# Side-chain replacements in an antibody Fv against an Spx/MgsR regulator

The target is a transcriptional regulator of the Spx/MgsR family from Gammaproteobacteria.

Target sequence: MQSFLYGIPNCDTVRKARTWLEQAQIPYTFYDIRTQGLSADLIQTWIALFGWQALVNKRSTTWRQLTDAQKADLNEQTLIPLLIEYPTLLKRPLYQDTQGGLLGFQAQQWQAYFANHQEKHPSI

Starting Fv, numbered sequentially along each chain: VH: EVQLVQSGAEVKKPGSSVKVSCKASGYTSTLAAYSWVRQAPGQGLEWMGVINTGIDKTNYAQKFQGRVTITADESTSTAYMELSSLRSEDTAVYYCARFDFTSDEGRPYWGQGTLVTVSS VL: NFMLTQPHSVSESPGKTVTISCTRSSGNIGWSTVQWYQQRPGSAPTTVIYENKNRPSGVPDRFSGSIDSSSNSASLTISGLKTEDEADYYCQSYDNSVSTAVFGGGTKLTVL

Structure prediction before any mutation:
């Protein structure tokens, strides 16, 4: 139906991605993960699209505060409630449309994705 | 080091068309968006439209739909804006701006402007 | 399908600080990025802020941008005003639903 860009407005890479999409004339709806929160269904969609390990922002304060036992317990099931409680654990920006998605902003990767959506062959 | 050089000033009669060019230099271009913005005397900036050369997509402001055509020739790194059915209200300086999709810096660069005068 | 409203003019003394507002009429200012352009008389515009708060190389750090969701506005702040800052300033954002750019009406800054 439509495309979404998930992130936090003040994050530099999120702002770069938003400018990139705007200049590329790619419509998107911005979703502020901190103020609007995350649902289990949405996170499950992302786990299927990217894998649960790719979704974790290991540079976050929350990640650094997890115990070794909590980190060892992480899997696709235990990550879901953790992301709901701490949305800043999500790696960002996360872009999603009906054909697939992109995780983290890299200008060349994003150019390749939108230059030919068929070559991206999204798993959704 | 990126420079945009636009074509020279033009004087046109009402009812005619004008085609302004915008040549980009000083770069190894791959993919870009070229936007066109005009400024009537004493007035503000008015967005006209954009071409995305990477996906060959154009979008126009509603006000100019049907009168403006924006194109690009990647072999010469040149964008064009053609405005038809000219009237005196179209007297303005026409600017192009270029955004490079492969650059890490997310700002556009502006051309020097082209004065188009429409008078009888 | 929204407007960006700027004050018609602002003035302030050299060395002081000025803030130019840019208010979005409908929707949310945070839905798209905001750029700021400077235009000196007789010259083309130049970018002084992009992506809400980023400065291009060569733009002094006395130029800053911010977003205020409570007032649905963006702001350009210029500290340590210099006479060379006397110019017109335009904010610009996007209507992401139709991928069109929207410009504010412009603000004439006078440095007295």
């Amino acid at each position: 139906m439509q495309s979404f860009l998930y992130g936090i407005p003040n994050c530099d890479t999120v702002r770069k991605a938003r400018t990139w999409l705007e200049q590329a004339q790619i419509p998107y709806t911005f979703y502020d993960i901190r103020t609007q929160g995350l649902s289990a269904d949405l996170i499950q969609t992302w786990i299927a699209l990217f894998g649960w390990q790719a979704l974790v922002n290991k540079r976050s304060t929350t990640w650094r505060q997890l115990t070794d036992a909590q980190k060892a317990d992480l899997n696709e099931q235990t990550l879901i409630p953790l992301l709901i409680e701490y949305p800043t654990l999500l790696k960002r920006p996360l872009y999603q449309d009906t054909q697939g998605g992109l995780l983290g902003f890299q200008a060349q990767q994003w150019q390749a994705y939108f230059a030919n959506h068929q070559e991206k062959h999204p798993s959704i | 080091e990126v420079q945009l050089v636009q074509s020279g000033a033009e004087v046109k009669k009402p009812g005619s068309s004008v085609k302004v060019s915008c040549k980009a230099s000083g770069y190894t271009s791959t993919l870009a968006a070229y936007s066109w913005v005009r400024q009537a005397p004493g007035q503000g900036l008015e967005w006209m439209g954009v071409i995305n050369t990477g996906i060959d997509k154009t979008n126009y402001a509603q006000k100019f739909q049907g009168r403006v055509t924006i194109t690009a020739d990647e072999s010469t790194s040149t964008a064009y804006m053609e405005l038809s059915s000219l009237r005196s209200e179209d007297t303005a300086v026409y600017y192009c701006a270029r955004f490079d999709f492969t650059s890490d810096e997310g700002r556009p660069y502006w051309g020097q402007g082209t004065l188009v005068t429409v008078s009888s | 399908n929204f407007m960006l409203t700027q004050p018609h003019s602002v003035s302030e003394s050299p060395g002081k600080t000025v803030t130019i507002s840019c208010t979005r009429s409908s929707g949310n200012i945070g839905w798209s990025t905001v750029q700021w352009y400077q235009q000196r008389p007789g010259s083309a515009p130049t970018t002084v802020i992009y992506e809400n708060k980023n400065r291009p190389s060569g733009v002094p750090d006395r130029f800053s941008g911010s977003i205020d969701s409570s007032s649905n506005s963006a702001s350009l702040t210029i500290s340590g005003l210099k006479t060379e800052d006397e110019a017109d300033y335009y904010c610009q954002s996007y209507d992401n639903s139709v991928s069109t750019a929207v410009f504010g009406g412009g603000t004439k800054l006078t440095v007295l």

All structures and effects on binding described here are computed predictions, not measurements.

1. Light-chain A101F enlarges a CDR-L3 alanine that has no consistent target contact. The replacement seems to enhance predicted affinity and becomes the baseline. The ring rests against target E22 and Q23, probably filling space along the helix that a methyl group cannot reach. Elsewhere, heavy-chain F99 gains contact with target W20, and the hydrogen bonds around target Q25 rearrange.

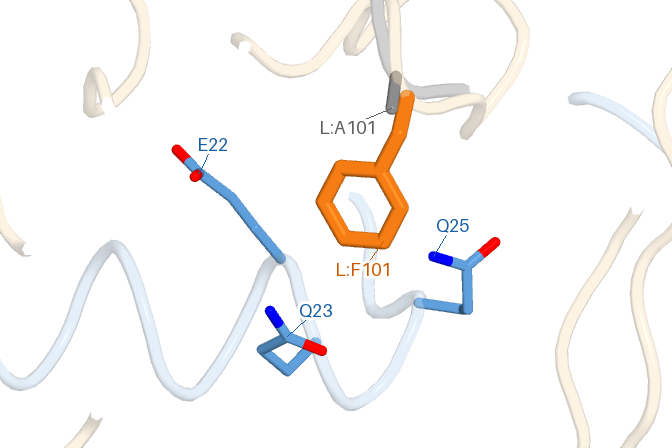
Light-chain A101F near target E22, Q23 and Q25, with the old side chain gray, the new one orange and target residues blue. Dashes in these pictures mark polar contacts in a single prediction; a bond that most other predictions lack is treated as absent in the text.

2. Heavy-chain N52D puts a charge on a CDR-H2 residue that grazes target A24. Swapping it in is predicted to leave a far weaker binder, and the baseline stands. The mutant cannot be placed reliably on the target. Aspartate lacks the amide's hydrogen-bond donor and may be poorly tolerated near the backbone carbonyl of target A24.

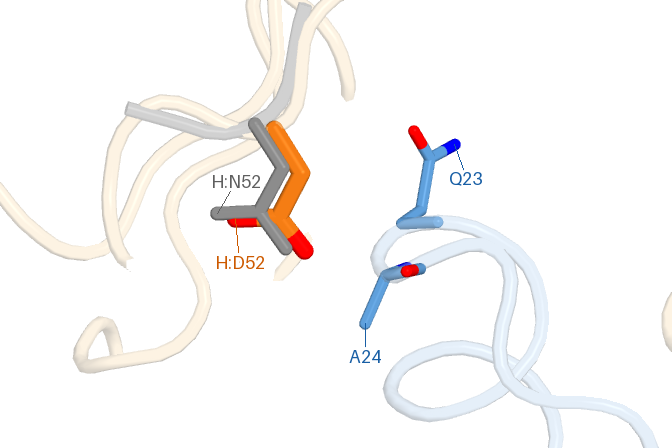
Heavy-chain N52D overlaid on the baseline pose, with target Q23 and A24.

3. Heavy-chain G54E/light-chain S97G changes a CDR-H2 glycine that brushes target Q111 and a CDR-L3 serine with no lasting contact. Binding is expected to fall steeply, and neither replacement is kept. No dependable complex emerges. Removing or adding a glycine can alter loop conformation, so either could be responsible.

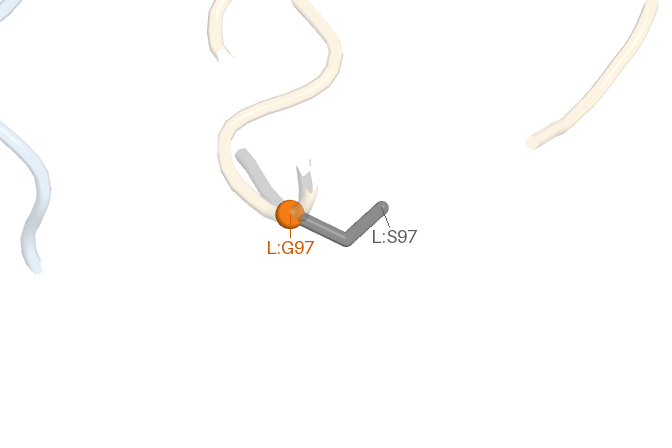
Light-chain S97G overlaid on the baseline pose, with no target residue near enough to draw.

4. Heavy-chain F99L removes a CDR-H3 ring that lies against target T19, W20 and Q23. It seems to hurt predicted binding badly, so phenylalanine stays. The mutant's position on the target is uncertain, but leucine is probably too small to cover this stretch of helix as the flat ring does.

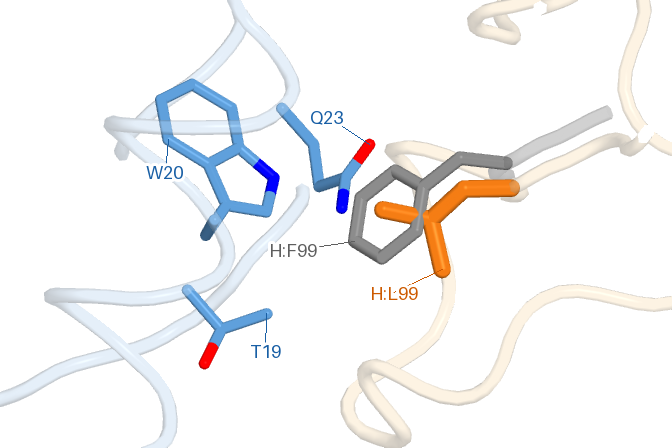
Heavy-chain F99L with target T19, W20 and Q23.

5. Light-chain E51Q neutralizes a CDR-L2 residue that contacts target R15, K16 and T19 and has a backbone hydrogen bond to R15. The modelled grip stays about as it was, and the baseline is unchanged. Glutamine preserves these contacts, suggesting that shape and backbone matter more than charge in this setting.

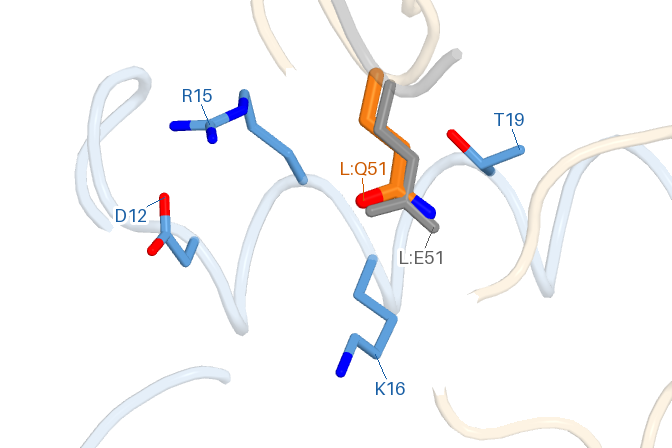
Light-chain E51Q with target D12, R15, K16 and T19.

6. Heavy-chain T102L lengthens a CDR-H3 residue that only just reaches target A107 and Q108. Predicted affinity improves, and the mutant becomes the baseline. Leucine settles against both residues, probably because its longer, nonpolar side chain closes a gap beside their helix.

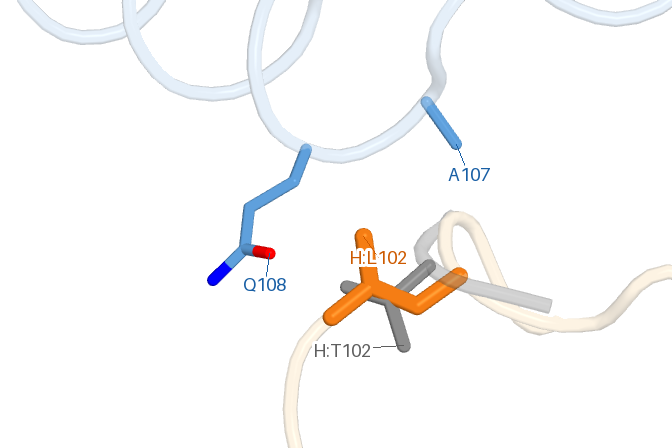
Heavy-chain T102L with target A107 and Q108.

7. Heavy-chain S103N/light-chain N96D alters a CDR-H3 serine without a stable contact and a CDR-L3 asparagine that leans on target Y28 and hydrogen-bonds to its backbone. The pair seems to leave predicted affinity intact and is not carried forward. The aspartate largely loses Y28, while heavy-chain N103 remains unengaged. Gains elsewhere, including a salt bridge from light-chain E51 to target K16, may compensate.

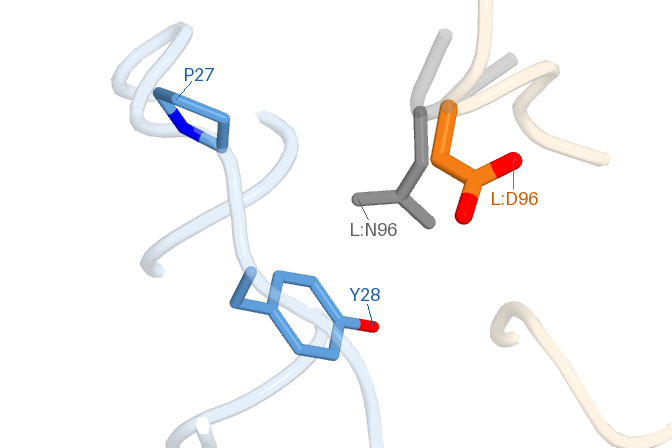
Light-chain N96D with target P27 and Y28.

8. Light-chain W31K replaces a CDR-L1 tryptophan whose backbone hydrogen-bonds to target R18. The swap is expected to leave an about equally good binder, so the baseline stands. Lysine keeps that bond and adds a backbone bond to target Y28. The indole ring apparently contributes little that lysine cannot match.

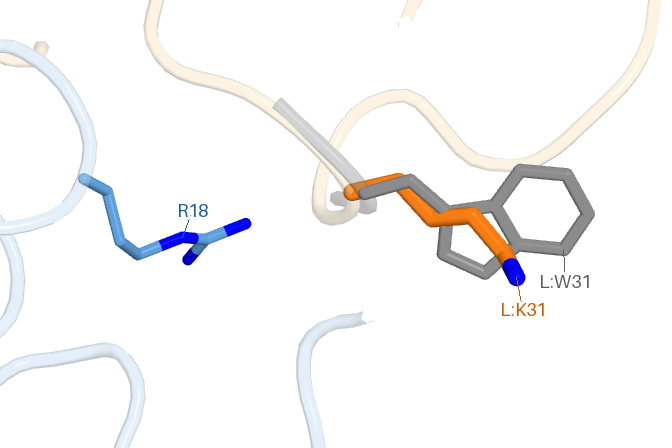
Light-chain W31K with target R18.

9. Heavy-chain I55N makes a CDR-H2 residue polar where it skims target A24, Q111, F114, A115 and Q118. Binding is expected to fall sharply, and isoleucine is retained. The mutant finds no well-defined binding position. Those light contacts may matter collectively, and a short amide probably suits this partly nonpolar patch poorly.

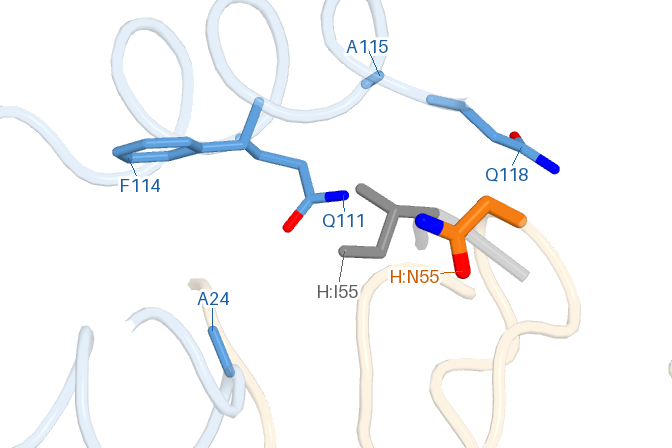
Heavy-chain I55N overlaid on the baseline pose, with target A24, Q111, F114, A115 and Q118.

10. Light-chain W31D puts a small acid in place of the tryptophan with the backbone bond to target R18. It seems to help predicted binding and enters the baseline. The bond persists, and light-chain E51 gains a salt bridge with target K16. Negative charge may suit this basic stretch of the target. However, the aspartate forms no salt bridge itself and lysine is tolerated here, so charge is at most a partial explanation.

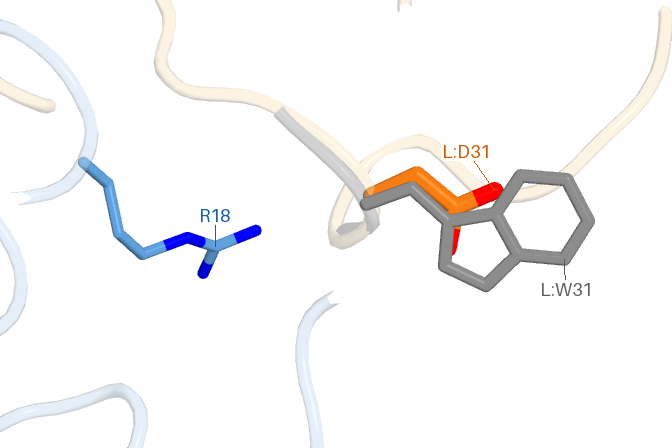
Light-chain W31D with target R18.

11. Heavy-chain L31I/F101L changes a CDR-H1 leucine lying against target Q111 and a CDR-H3 phenylalanine contacting target W20, Q23 and A24. The modelled grip tightens, and both replacements join the baseline. Isoleucine keeps Q111, while the new leucine gives up Q23 but retains W20, A24 and a backbone bond to W20. Heavy-chain F99 gains contact with target T19 and heavy-chain D104 bonds to the backbone of target A107, although light-chain N96 loses target Y28. A smaller side chain may let CDR-H3 seat better, but the two replacements' effects cannot be separated.

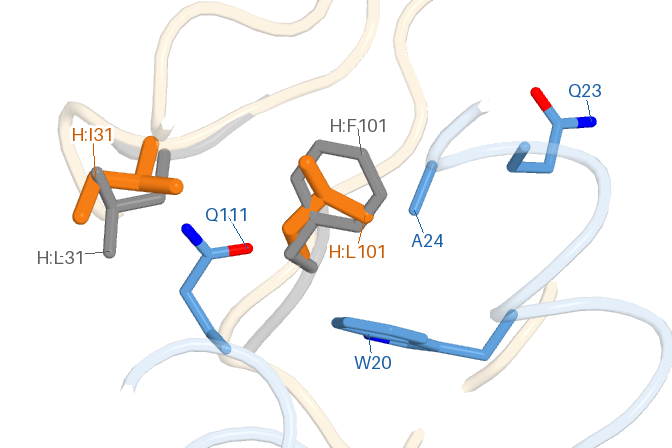
Heavy-chain L31I/F101L with target W20, Q23, A24 and Q111.

12. Heavy-chain I31L/light-chain F101D restores leucine beside target Q111 and replaces the ring resting on target E22 and Q23. Predicted affinity worsens, and the baseline stands. Leucine still meets Q111, but aspartate makes no sustained contact. Losing the ring and placing an acid near E22 is the likelier cause, in line with mutant 1, though the heavy-chain reversion may contribute.

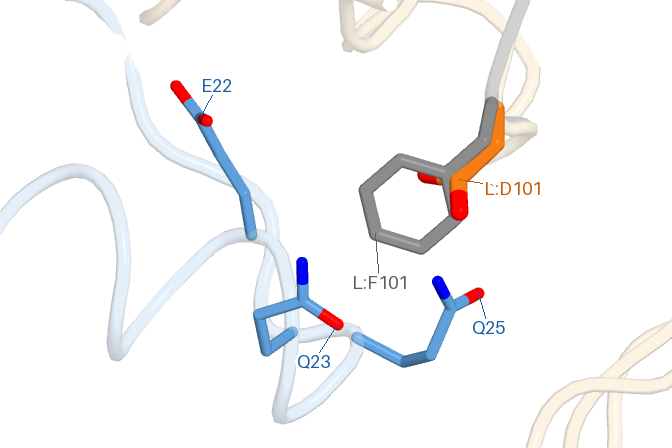
Light-chain F101D with target E22, Q23 and Q25.

13. Heavy-chain L101Y puts a phenol ring where leucine contacts target W20 and A24. It seems to diminish predicted affinity greatly, so leucine stays. Tyrosine keeps the same contacts, which therefore do not explain the loss. Heavy-chain K57, F99 and D104 lose interactions with target Q25, T19 and A107, respectively, hinting that the hydroxyl-bearing ring unsettles the surrounding interface.

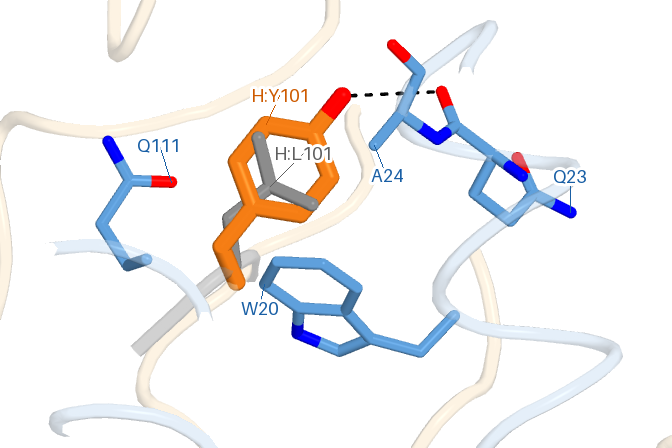
Heavy-chain L101Y with target W20, Q23, A24 and Q111.

14. Heavy-chain D56E extends a CDR-H2 acid that has no regular partner on the target. Binding is expected to hold, and the baseline is unchanged. Glutamate merely brushes target Q118, probably too lightly to matter.

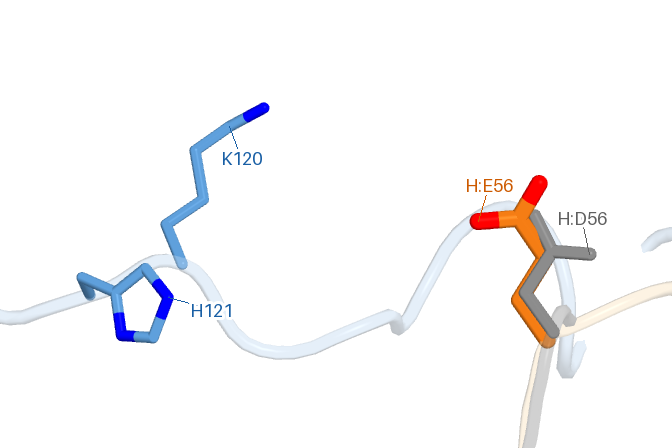
Heavy-chain D56E with target K120 and H121.

15. Light-chain D31F/S32R replaces the aspartate with the backbone bond to target R18 and a serine loosely adjoining target R18, E22 and Y28. The swap is predicted to leave a comparable binder and is not adopted. Phenylalanine keeps the R18 bond, adds a backbone bond to Y28 and contacts target F30. Arginine lies along Y28 and hydrogen-bonds to it. These gains may only offset the loss of aspartate and the addition of positive charge near R18.

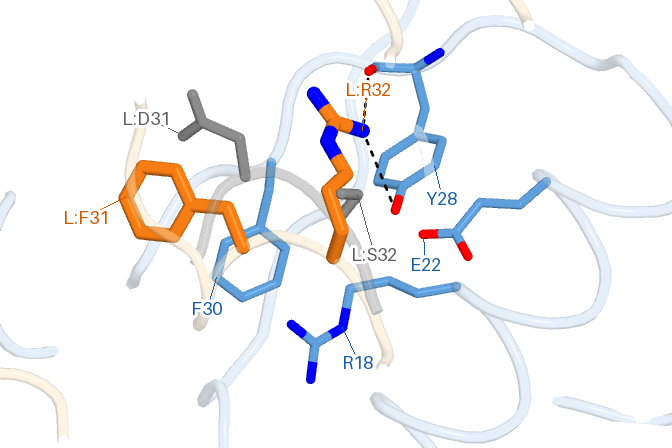
Light-chain D31F/S32R with target R18, E22, Y28 and F30.

16. Heavy-chain S103V/light-chain K53E changes a serine grazing target A107 and a CDR-L2 lysine lying against the like-charged target R15. The pair seems not to matter for predicted binding, and the baseline stands. Valine remains peripheral, while the new glutamate forms a salt bridge with R15. Target K16 gains a salt bridge with heavy-chain E105 but loses its bond to heavy-chain D104 and its bridge with light-chain E51, so the changes may cancel.

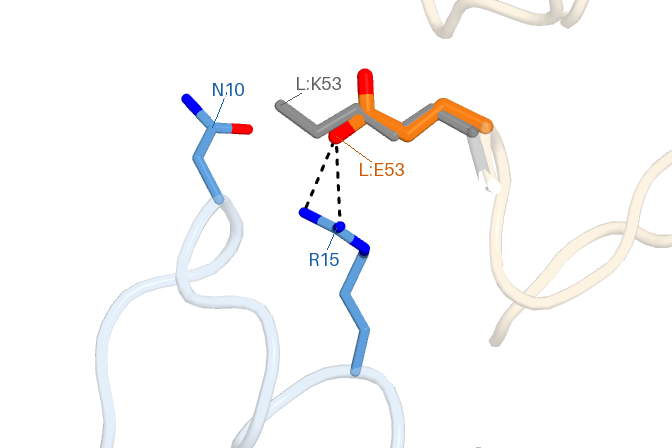
Light-chain K53E with target N10 and R15.

17. Heavy-chain I55R replaces the isoleucine that now rests against target A115. The modelled grip is kept about as it was, and isoleucine remains. Arginine trades that contact for a salt bridge with target E119, while heavy-chain K57 loses its bond to the backbone of target Q25. Its reach and aliphatic stem may explain why it is tolerated where asparagine is not.

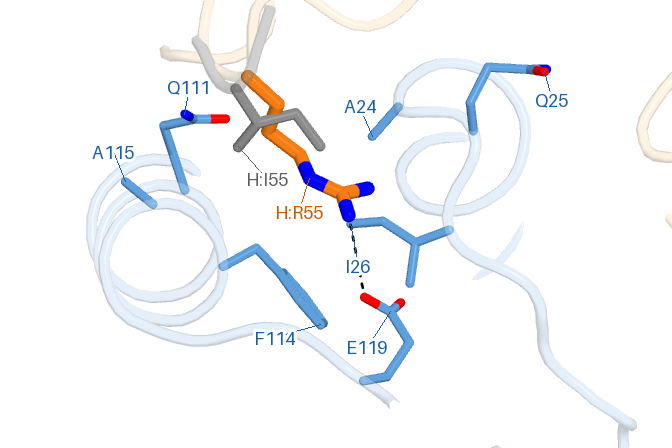
Heavy-chain I55R with target A24, Q111, F114, A115 and E119.

The best design overall is mutant 11, which carries heavy-chain L31I/F101L/T102L and light-chain W31D/A101F. It is predicted to bind far better than the starting Fv, and its interface is modelled with confidence.

Final sequence: VH: EVQLVQSGAEVKKPGSSVKVSCKASGYTSTIAAYSWVRQAPGQGLEWMGVINTGIDKTNYAQKFQGRVTITADESTSTAYMELSSLRSEDTAVYYCARFDLLSDEGRPYWGQGTLVTVSS VL: NFMLTQPHSVSESPGKTVTISCTRSSGNIGDSTVQWYQQRPGSAPTTVIYENKNRPSGVPDRFSGSIDSSSNSASLTISGLKTEDEADYYCQSYDNSVSTFVFGGGTKLTVL

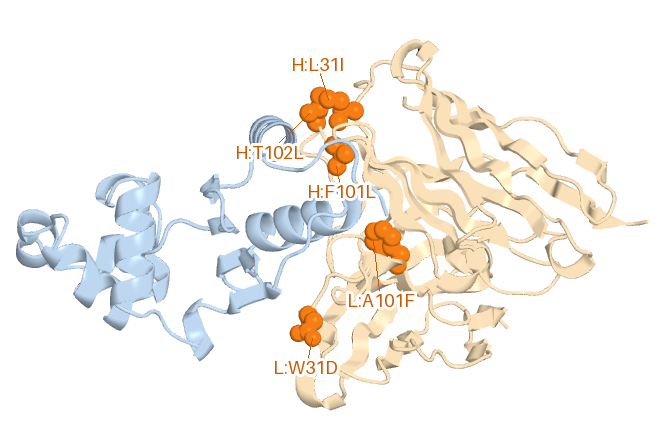
The final complex, with the target pale blue, the binder pale orange and side chains that differ from the start as orange spheres.

The predictions favor a binder that covers the target helix from R15 to A24 with well-fitted nonpolar side chains. Phenylalanine suits heavy-chain 99, over target T19, W20 and Q23, and light-chain 101, over target E22 and Q23. Leucine suits heavy-chain 102, beside target Q108, and heavy-chain 101, where its gain over phenylalanine comes together with isoleucine at heavy-chain 31.

Around this core, they favor a neutral amide at heavy-chain 52 to bond with the backbone of target A24, and isoleucine or the far-reaching arginine at heavy-chain 55. Light-chain 30, 31 and 51 anchor target R18 and R15 through backbone bonds, with aspartate the best single replacement tried at 31.

The replacements to avoid are heavy-chain N52D, I55N, F99L and L101Y, along with the pairs heavy-chain G54E/light-chain S97G and heavy-chain I31L/light-chain F101D. Extra salt bridges and hydrogen bonds at the rim do not reliably raise predicted affinity.